Substitutions in a minibinder against a RelE/StbE family toxin

The target is an addiction module RelE/StbE family toxin from Actinomycetes.

Target sequence: MTYRVEFSPSASRQFRKLDGSARRRIQGAIELLQGEPRPSGAKKLVGGDGEWRVRTGDYRIIYEIHDDVLLVLVLAVGHRREIYQRL

Starting binder sequence: ESIADLYEAIVASSDFGRKRDLAFAFLRRNFGIELTDEDASEIARRAVAAHRDGTYRAWQHFVVEVIRRARAQ

Modelled complex:
């Protein structure tokens, strides 16, 4: 099964602020989520509203999964030090 | 074309009828769903409220629920 991966408006703004190498790295991780939204390195965040996290290098992707419509919504992307400045 | 693209298009439109038409076209084109008039109106109305209140995630969850219900038939 293949999931659609979509960005929230805030995650989209965060993604556009990244340099080209960071965007390419994050895009690669997102492409893997299309085939498997719960890869072995993914962590379900405790105390959230069902958010998941994957990491790629010093970057992190926070997302949620809607299995019955095959959709991943990316909520935040960014450097590990900056990801907590969510809008 | 994404659910966030629909959101931005609805917010940018000034005419409520066009907001509804955007929802109809998007759901038909991307998910194969024919919205009811009520659901199209709610998607449009809730997008305006979400833009005002900064609550995009809640609006997106509503759209997903509409899709889920339509596919459960």
């Amino acid at each position: 099964m293949t999931y659609r991966v979509e960005f929230s408006p805030s995650a989209s703004r965060q993604f556009r602020k990244l340099d080209g190498s960071a965007r390419r790295r994050i895009q690669g991780a997102i492409e893997l989520l299309q085939g498997e939204p719960r890869p072995s390195g993914a962590k379900k965040l405790v105390g959230g509203d069902g958010e998941w996290r994957v990491r790629t290098g010093d970057y992190r992707i926070i997302y949620e999964i809607h299995d019955d419509v095959l959709l991943v919504l990316v909520l935040a992307v960014g450097h590990r030090r900056e990801i907590y400045q969510r809008l | 074309e994404s659910i966030a693209d629909l959101y931005e298009a609805i917010v940018a439109s000034s005419d409520f009828g066009r907001k509804r038409d955007l929802a109809f076209a998007f759901l038909r084109r991307n998910f194969g769903i024919e919205l009811t008039d009520e659901d199209a109106s709610e998607i449009a109305r809730r997008a305006v409220a979400a833009h005002r209140d900064g609550t995009y995630r809640a609006w997106q969850h509503f759209v997903v629920e509409v899709i889920r219900r339509a596919r459960a038939q």

All structures and binding outcomes here come from computation rather than measurement.

Design 1. Only variants predicted to improve binding are worth keeping. Does the binder with Ile3Gln + Glu8Gln + Phe31Met qualify?

Result: It doesn't; predicted binding falls sharply. In the starting binder, Ile3 in helix 1 lies against target Glu6 and makes a backbone hydrogen bond to it, Glu8 grazes target Pro9, and Phe31 in helix 2 rests on target Arg4. The variant cannot be placed reliably on the target. Lost packing at positions 3 and 31 is a plausible cause, but the three effects cannot be separated. The starting design stays.

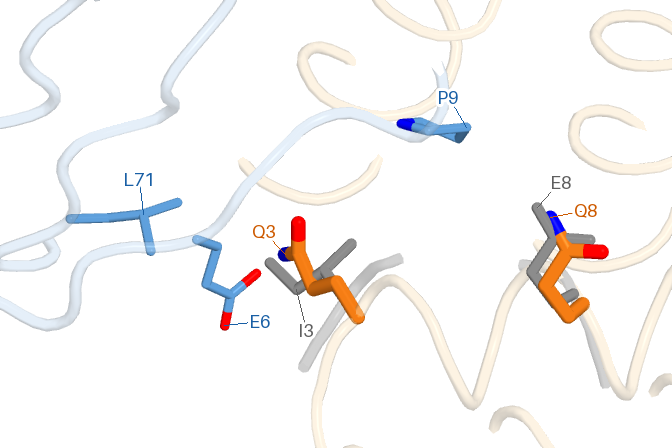
Ile3Gln + Glu8Gln laid onto the earlier design's pose, with old side chains in gray, new ones in orange, and target Glu6, Pro9 and Leu71 in blue. Here and below, any dashes link polar atoms that lie close in one sampled model; only those that persist from model to model count as bonds in the text.

Design 2. Is predicted binding preserved, improved, or reduced following Ile3Leu + His61Arg?

Result: Improved. Binder Leu3 keeps isoleucine's contacts with target Glu6. In helix 4, His61 touches and hydrogen-bonds to target Glu64, whereas Arg61 forms salt bridges with target Asp49 and Glu64 and a hydrogen bond to the Asp49 backbone. A long, positively charged side chain probably suits this acidic patch, although neither substitution is tested alone. Both are carried forward.

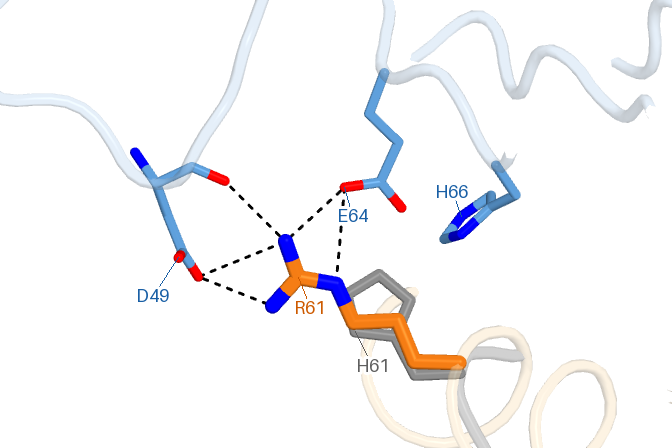
His61Arg with target Asp49, Glu64 and His66.

Design 3. True or false: Ala4Gly + Arg68Asn would boost the binder's predicted affinity.

Result: False; predicted affinity drops steeply. In the best design so far, Ala4 in helix 1 sits against target Pro9, and Arg68 in helix 4 against target Asp68. No dependable binding arrangement emerges for the variant. Glycine removes a methyl group and tends to loosen helices, while asparagine gives up reach and positive charge beside an acid. Either could hurt, and neither is kept.

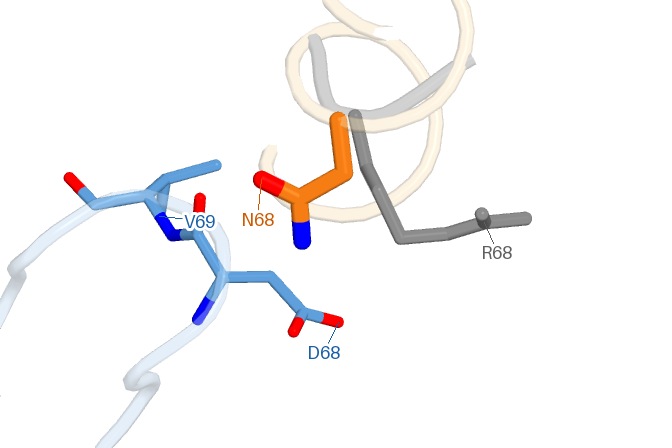
Arg68Asn laid onto the earlier design's pose, with target Asp68 and Val69.

Design 4. I need a binder predicted to be at least as good as the best design so far. Does Ala58Arg clear that bar?

Result: No, its computed binding falls far short, and it is discarded. Binder Ala58 in helix 4 has no consistent contact with the target, yet with arginine the binder's placement becomes uncertain. The contacts do not explain this. One possibility is that the large, charged side chain disturbs the binder's own fold.

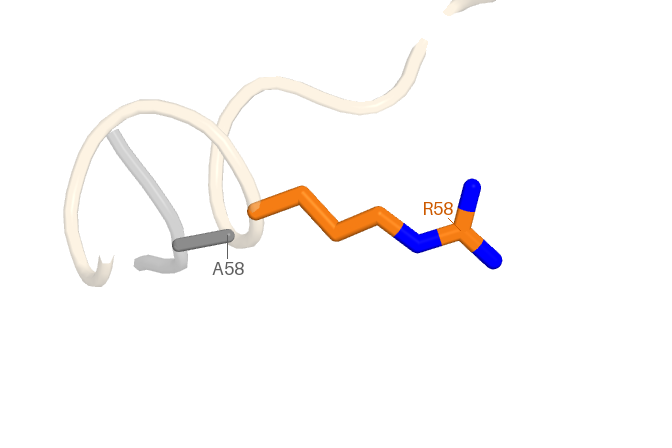
Ala58Arg, with no target residue near enough to draw.

Design 5. Is Ala4Met + Ile67Trp predicted to strengthen or weaken binding?

Result: Predicted to weaken it greatly. Before the change, binder Ala4 meets target Pro9, and Ile67 in helix 4 meets Val69 in a target loop. Afterwards the complex is too uncertain for contacts to be read. Both side chains grow, so crowding is possible, but neither can be singled out. The pair is dropped.

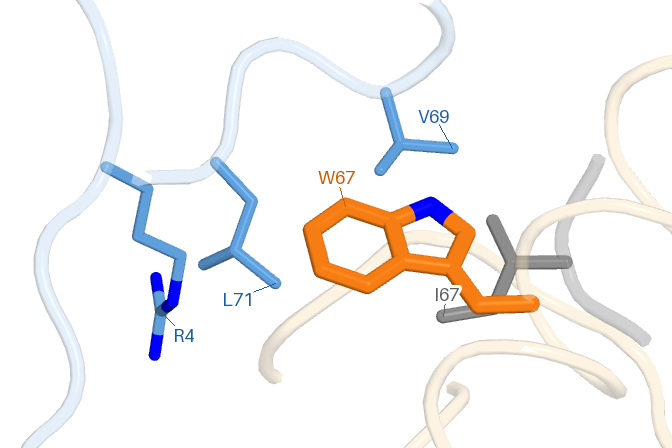
Ile67Trp with target Arg4, Val69 and Leu71.

Design 6. Is predicted binding preserved in the Ala9Ser + Arg18Ala + Gln60Phe variant?

Result: Preserved and greatly improved. Binder positions 9 in helix 1 and 18 in helix 2 make no lasting target contact before or after. In helix 4, Gln60 rests on target Leu73, while Phe60 covers both Leu71 and Leu73. An aromatic ring can shield these hydrophobic strand residues from water, which offers a reasonable explanation, though the other substitutions may contribute indirectly. All three join the best design so far.

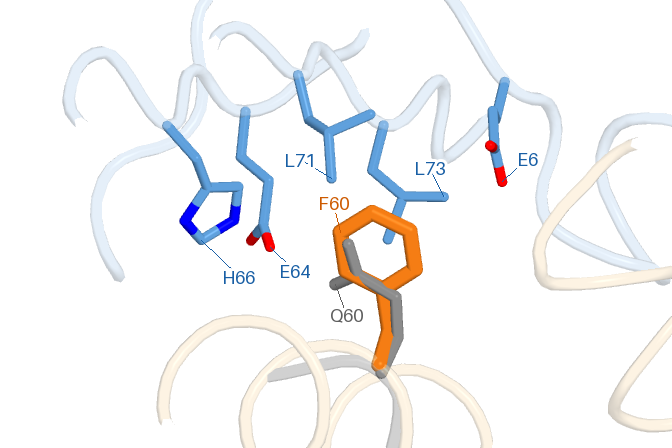
Gln60Phe with target Glu6, Glu64, His66, Leu71 and Leu73.

Design 7. I only have budget for variants expected to improve binding. Does Arg71Asn qualify?

Result: It doesn't; predicted binding is essentially flat. Binder Arg71, near the end of helix 4, only brushes target Asp68 and Val69, and Asn71 makes no persistent contact. Such a glancing interaction apparently contributes little. The binder retains Arg71.

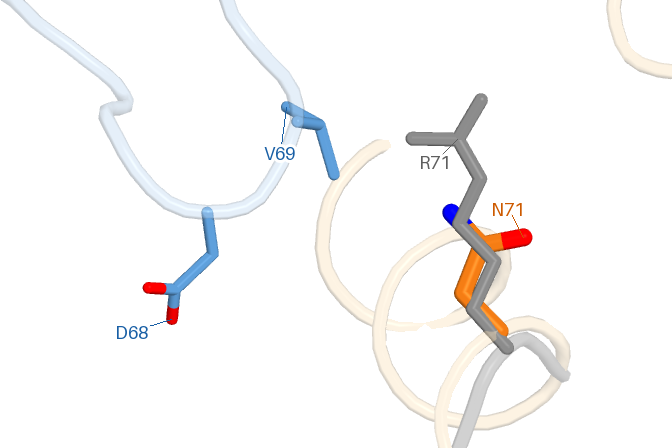
Arg71Asn with target Asp68 and Val69.

Design 8. Is modelled binding preserved, improved, or reduced following Phe31Met + Val64Met + Arg68His?

Result: Reduced, by a wide margin. Binder Phe31 now lies against target Arg4 and Leu71, but Met31 merely skims Arg4. In helix 4, Met64 keeps valine's contacts with target His66 and Val69 and adds Leu71. Binder His68 still touches target Asp68 but lacks arginine's salt bridge.

Elsewhere, binder Phe60 gains contact with target Glu6, while binder Ser2 and Arg57 lose their packing against target Glu6 and Glu64, respectively. Losing an aromatic contact and a charge pair may outweigh the gains, though the individual costs are unknown. None of the substitutions is kept.

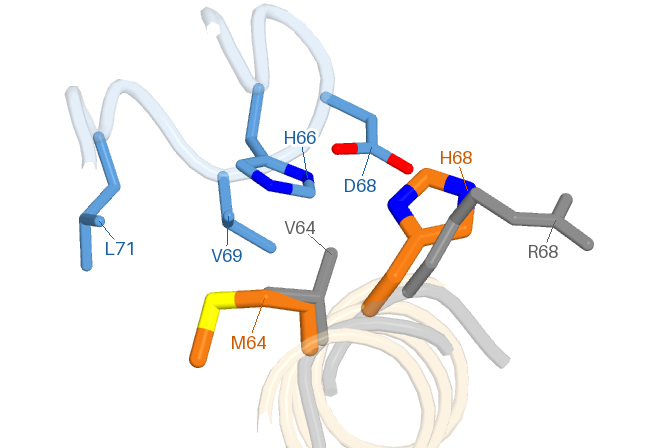
Val64Met + Arg68His with target His66, Asp68, Val69 and Leu71.

Design 9. True or false: Tyr56Asn would boost the binder's computed affinity.

Result: False; computed affinity goes far down. Binder Tyr56 in helix 4 spans target Ser8, Pro9 and Leu73, and with asparagine no trustworthy complex is predicted. This substitution stands alone, so the loss belongs to position 56. A short polar amide probably cannot replace the broad packing surface of the ring. Tyr56 stays.

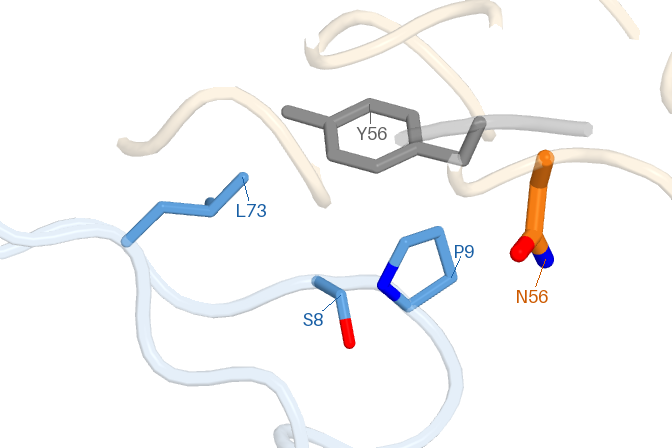
Tyr56Asn with target Ser8, Pro9 and Leu73.

Design 10. I need predicted binding at least equal to that of the best design so far. Does Glu8Asp + Arg61Tyr clear that bar?

Result: No, it is predicted to fall far short. Binder Asp8 loses glutamate's faint touch on target Pro9. Tyr61 makes no stable target contact, giving up arginine's salt bridges to Asp49 and Glu64 and its hydrogen bond to the Asp49 backbone. Binder Arg57 also loses its hydrogen bond to that backbone, and binder Val64 comes away from target His66. This fits a preference for positive charge at position 61, without excluding a cost from Asp8. Both substitutions are set aside.

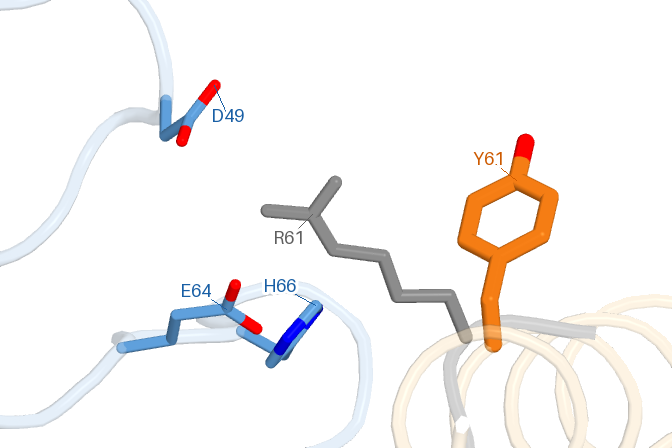
Arg61Tyr with target Asp49, Glu64 and His66.

Design 11. Is Leu3Arg + Phe26Gln predicted to strengthen or weaken binding?

Result: Predicted to weaken it severely. Binder Arg3 retains neither leucine's packing against target Glu6 nor its backbone hydrogen bond, despite offering an opposite charge. Position 26 in helix 2 has no regular target contact in either form, though phenylalanine might support the binder's fold. The binder shifts on the target, and its Ser2 and Arg57 stop packing against target Glu6 and Glu64, respectively. Either substitution could cause the shift, and neither is carried forward.

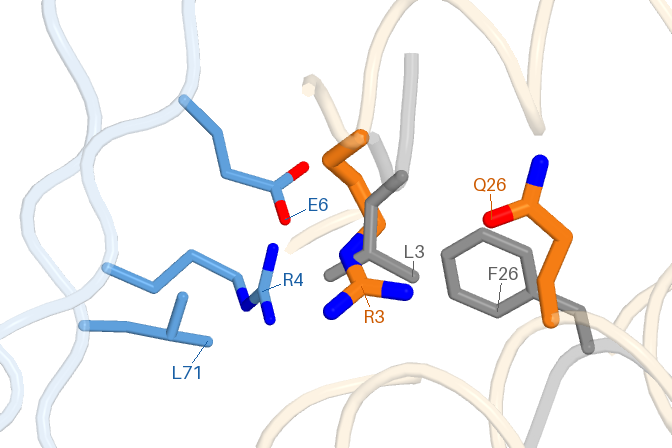
Leu3Arg + Phe26Gln with target Arg4, Glu6 and Leu71.

Design 12. Is predicted binding preserved in the Glu1Asp variant?

Result: Yes, essentially preserved. At the binder's N-terminus, both residues make a backbone hydrogen bond to target Arg4. A main-chain interaction presumably depends little on shortening an acidic side chain by one carbon. With no clear gain, Glu1 remains.

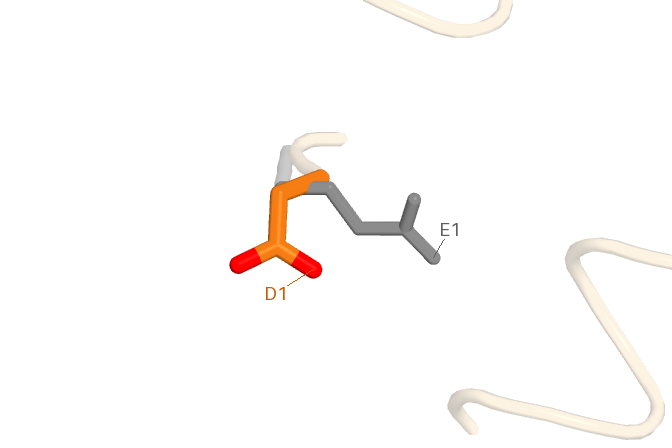
Glu1Asp, with no target residue close enough to show.

Design 13. A variant qualifies only if its predicted binding improves. Does Ser2Val + Arg57Phe qualify?

Result: It doesn't; predicted binding drops heavily. Binder Ser2, in the opening loop, touches target Glu6. Arg57 in helix 4 forms salt bridges with target Glu51 and Glu64, lies against both and Leu75, and hydrogen-bonds to the Asp49 backbone. The variant has no reliable position on the target. Phenylalanine supplies neither the charge nor the side-chain hydrogen bond, a likely cost, although Val2 may also matter. Both are discarded.

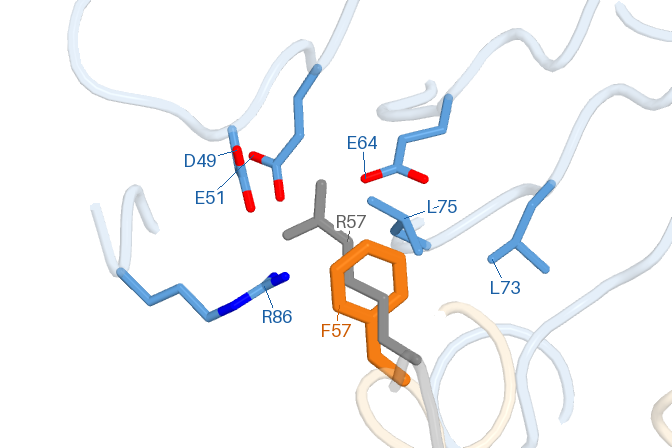
Arg57Phe with nearby target residues, including Asp49, Glu51, Glu64 and Leu75.

Design 14. Is computed binding preserved, improved, or reduced following Ser2Asp + Asn30Gly + Arg57Tyr?

Result: Greatly reduced. The binding geometry is again uncertain, so only the old contacts offer clues. Binder Asp2 puts a negative charge where serine meets target Glu6. Gly30 may loosen helix 2 where asparagine makes a backbone hydrogen bond to target Arg4. Tyr57 can donate a hydrogen bond but cannot reproduce arginine's salt bridges to target Glu51 and Glu64. Any of these could contribute, and none is kept.

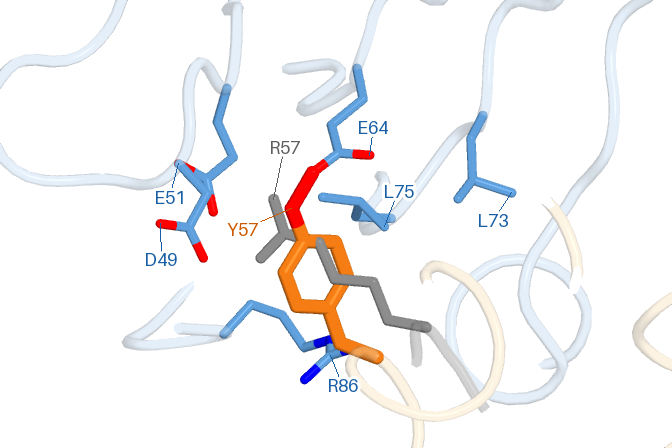
Arg57Tyr with nearby target residues, including Asp49, Glu51, Glu64 and Leu75.

Design 15. True or false: Ala4Leu would boost the binder's predicted affinity.

Result: True, predicted affinity goes up. In the best design so far, Ala4 only grazes target Glu6 and Phe7, whereas Leu4 settles against target Ser8 and Pro9. Binder Phe60 gains contact with target Glu6, while binder Ser2 loses it and Tyr56 leaves target Leu73. Leucine seems to fill space that alanine leaves open. Size alone may not be enough: methionine here belongs to a much poorer design, though one that also carries Ile67Trp and lacks Phe60. Leu4 is carried forward.

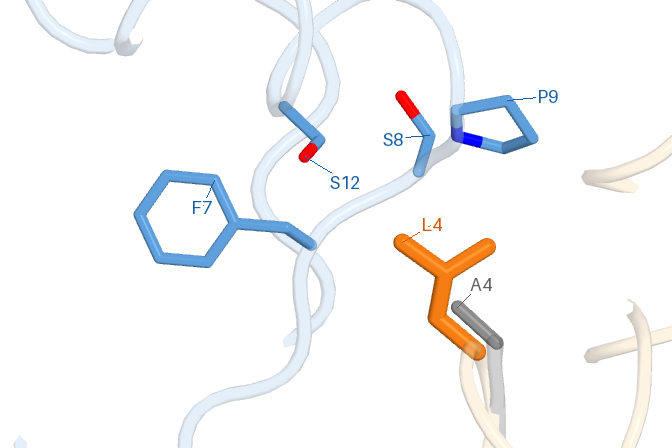
Ala4Leu with target Phe7, Ser8, Pro9 and Ser12.

Design 16. I need a binder expected to do at least as well as the best design so far. Does Arg52Ile clear that bar?

Result: Yes, its predicted binding roughly matches. Binder position 52 in helix 3 has no sustained target contact with either side chain, which probably explains why trading a charge for a hydrophobic group matters so little. Arg52 is retained.

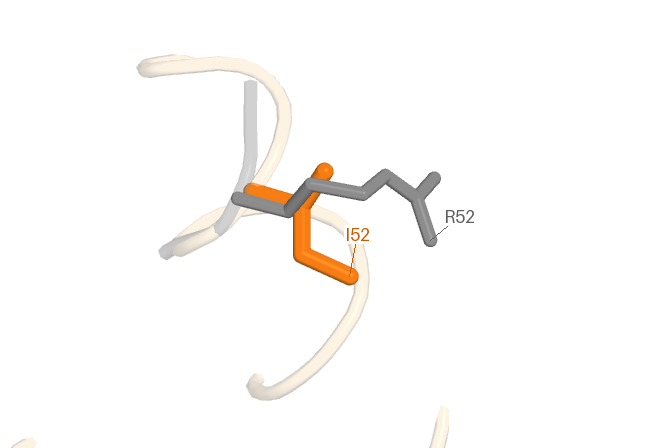
Arg52Ile, with no target residue within drawing distance.

The best design overall is Design 15, carrying Ile3Leu + Ala4Leu + Ala9Ser + Arg18Ala + Gln60Phe + His61Arg. It is predicted to bind far better than the starting design, and its interface is modelled with confidence.

Final binder sequence: ESLLDLYESIVASSDFGAKRDLAFAFLRRNFGIELTDEDASEIARRAVAAHRDGTYRAWFRFVVEVIRRARAQ

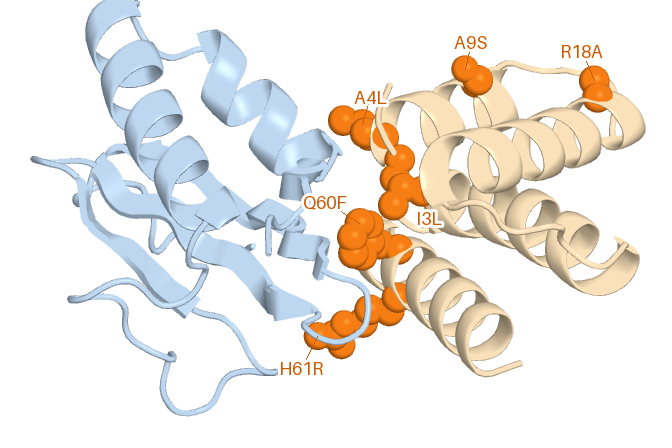
The whole final complex, with the target in pale blue, the binder in pale orange, and side chains that differ from the start as orange spheres.

The predictions favor a binder whose helix 4 combines positive charge with hydrophobic packing. Arginines at binder positions 57 and 61 serve the target's acidic patch of Asp49, Glu51 and Glu64, and Arg68 pairs with target Asp68. Aromatic rings suit positions 56 and 60, with Tyr56 on target Ser8 and Pro9, and Phe60 on target Glu6, Leu71 and Leu73. The branched binder residues Val64 and Ile67 cover target Val69, with Val64 also reaching target His66.

Outside that helix, the predictions favor Leu3 against target Glu6, Leu4 against target Ser8 and Pro9, and Phe31 against target Arg4 and Leu71, supported by backbone hydrogen bonds from binder positions 1 and 3. Among these preferences, Tyr56 and Leu4 rest on single substitutions, while the others are inferred from contacts and combined changes.

The predictions tolerate the substitutions tried at binder positions 1, 52 and 71. They argue against shrinking Tyr56 to a small polar residue or putting arginine at position 58. Less directly, they disfavor polar or charged residues at position 3, loss of the ring at 31, and loss of the positive charges at 57, 61 and 68.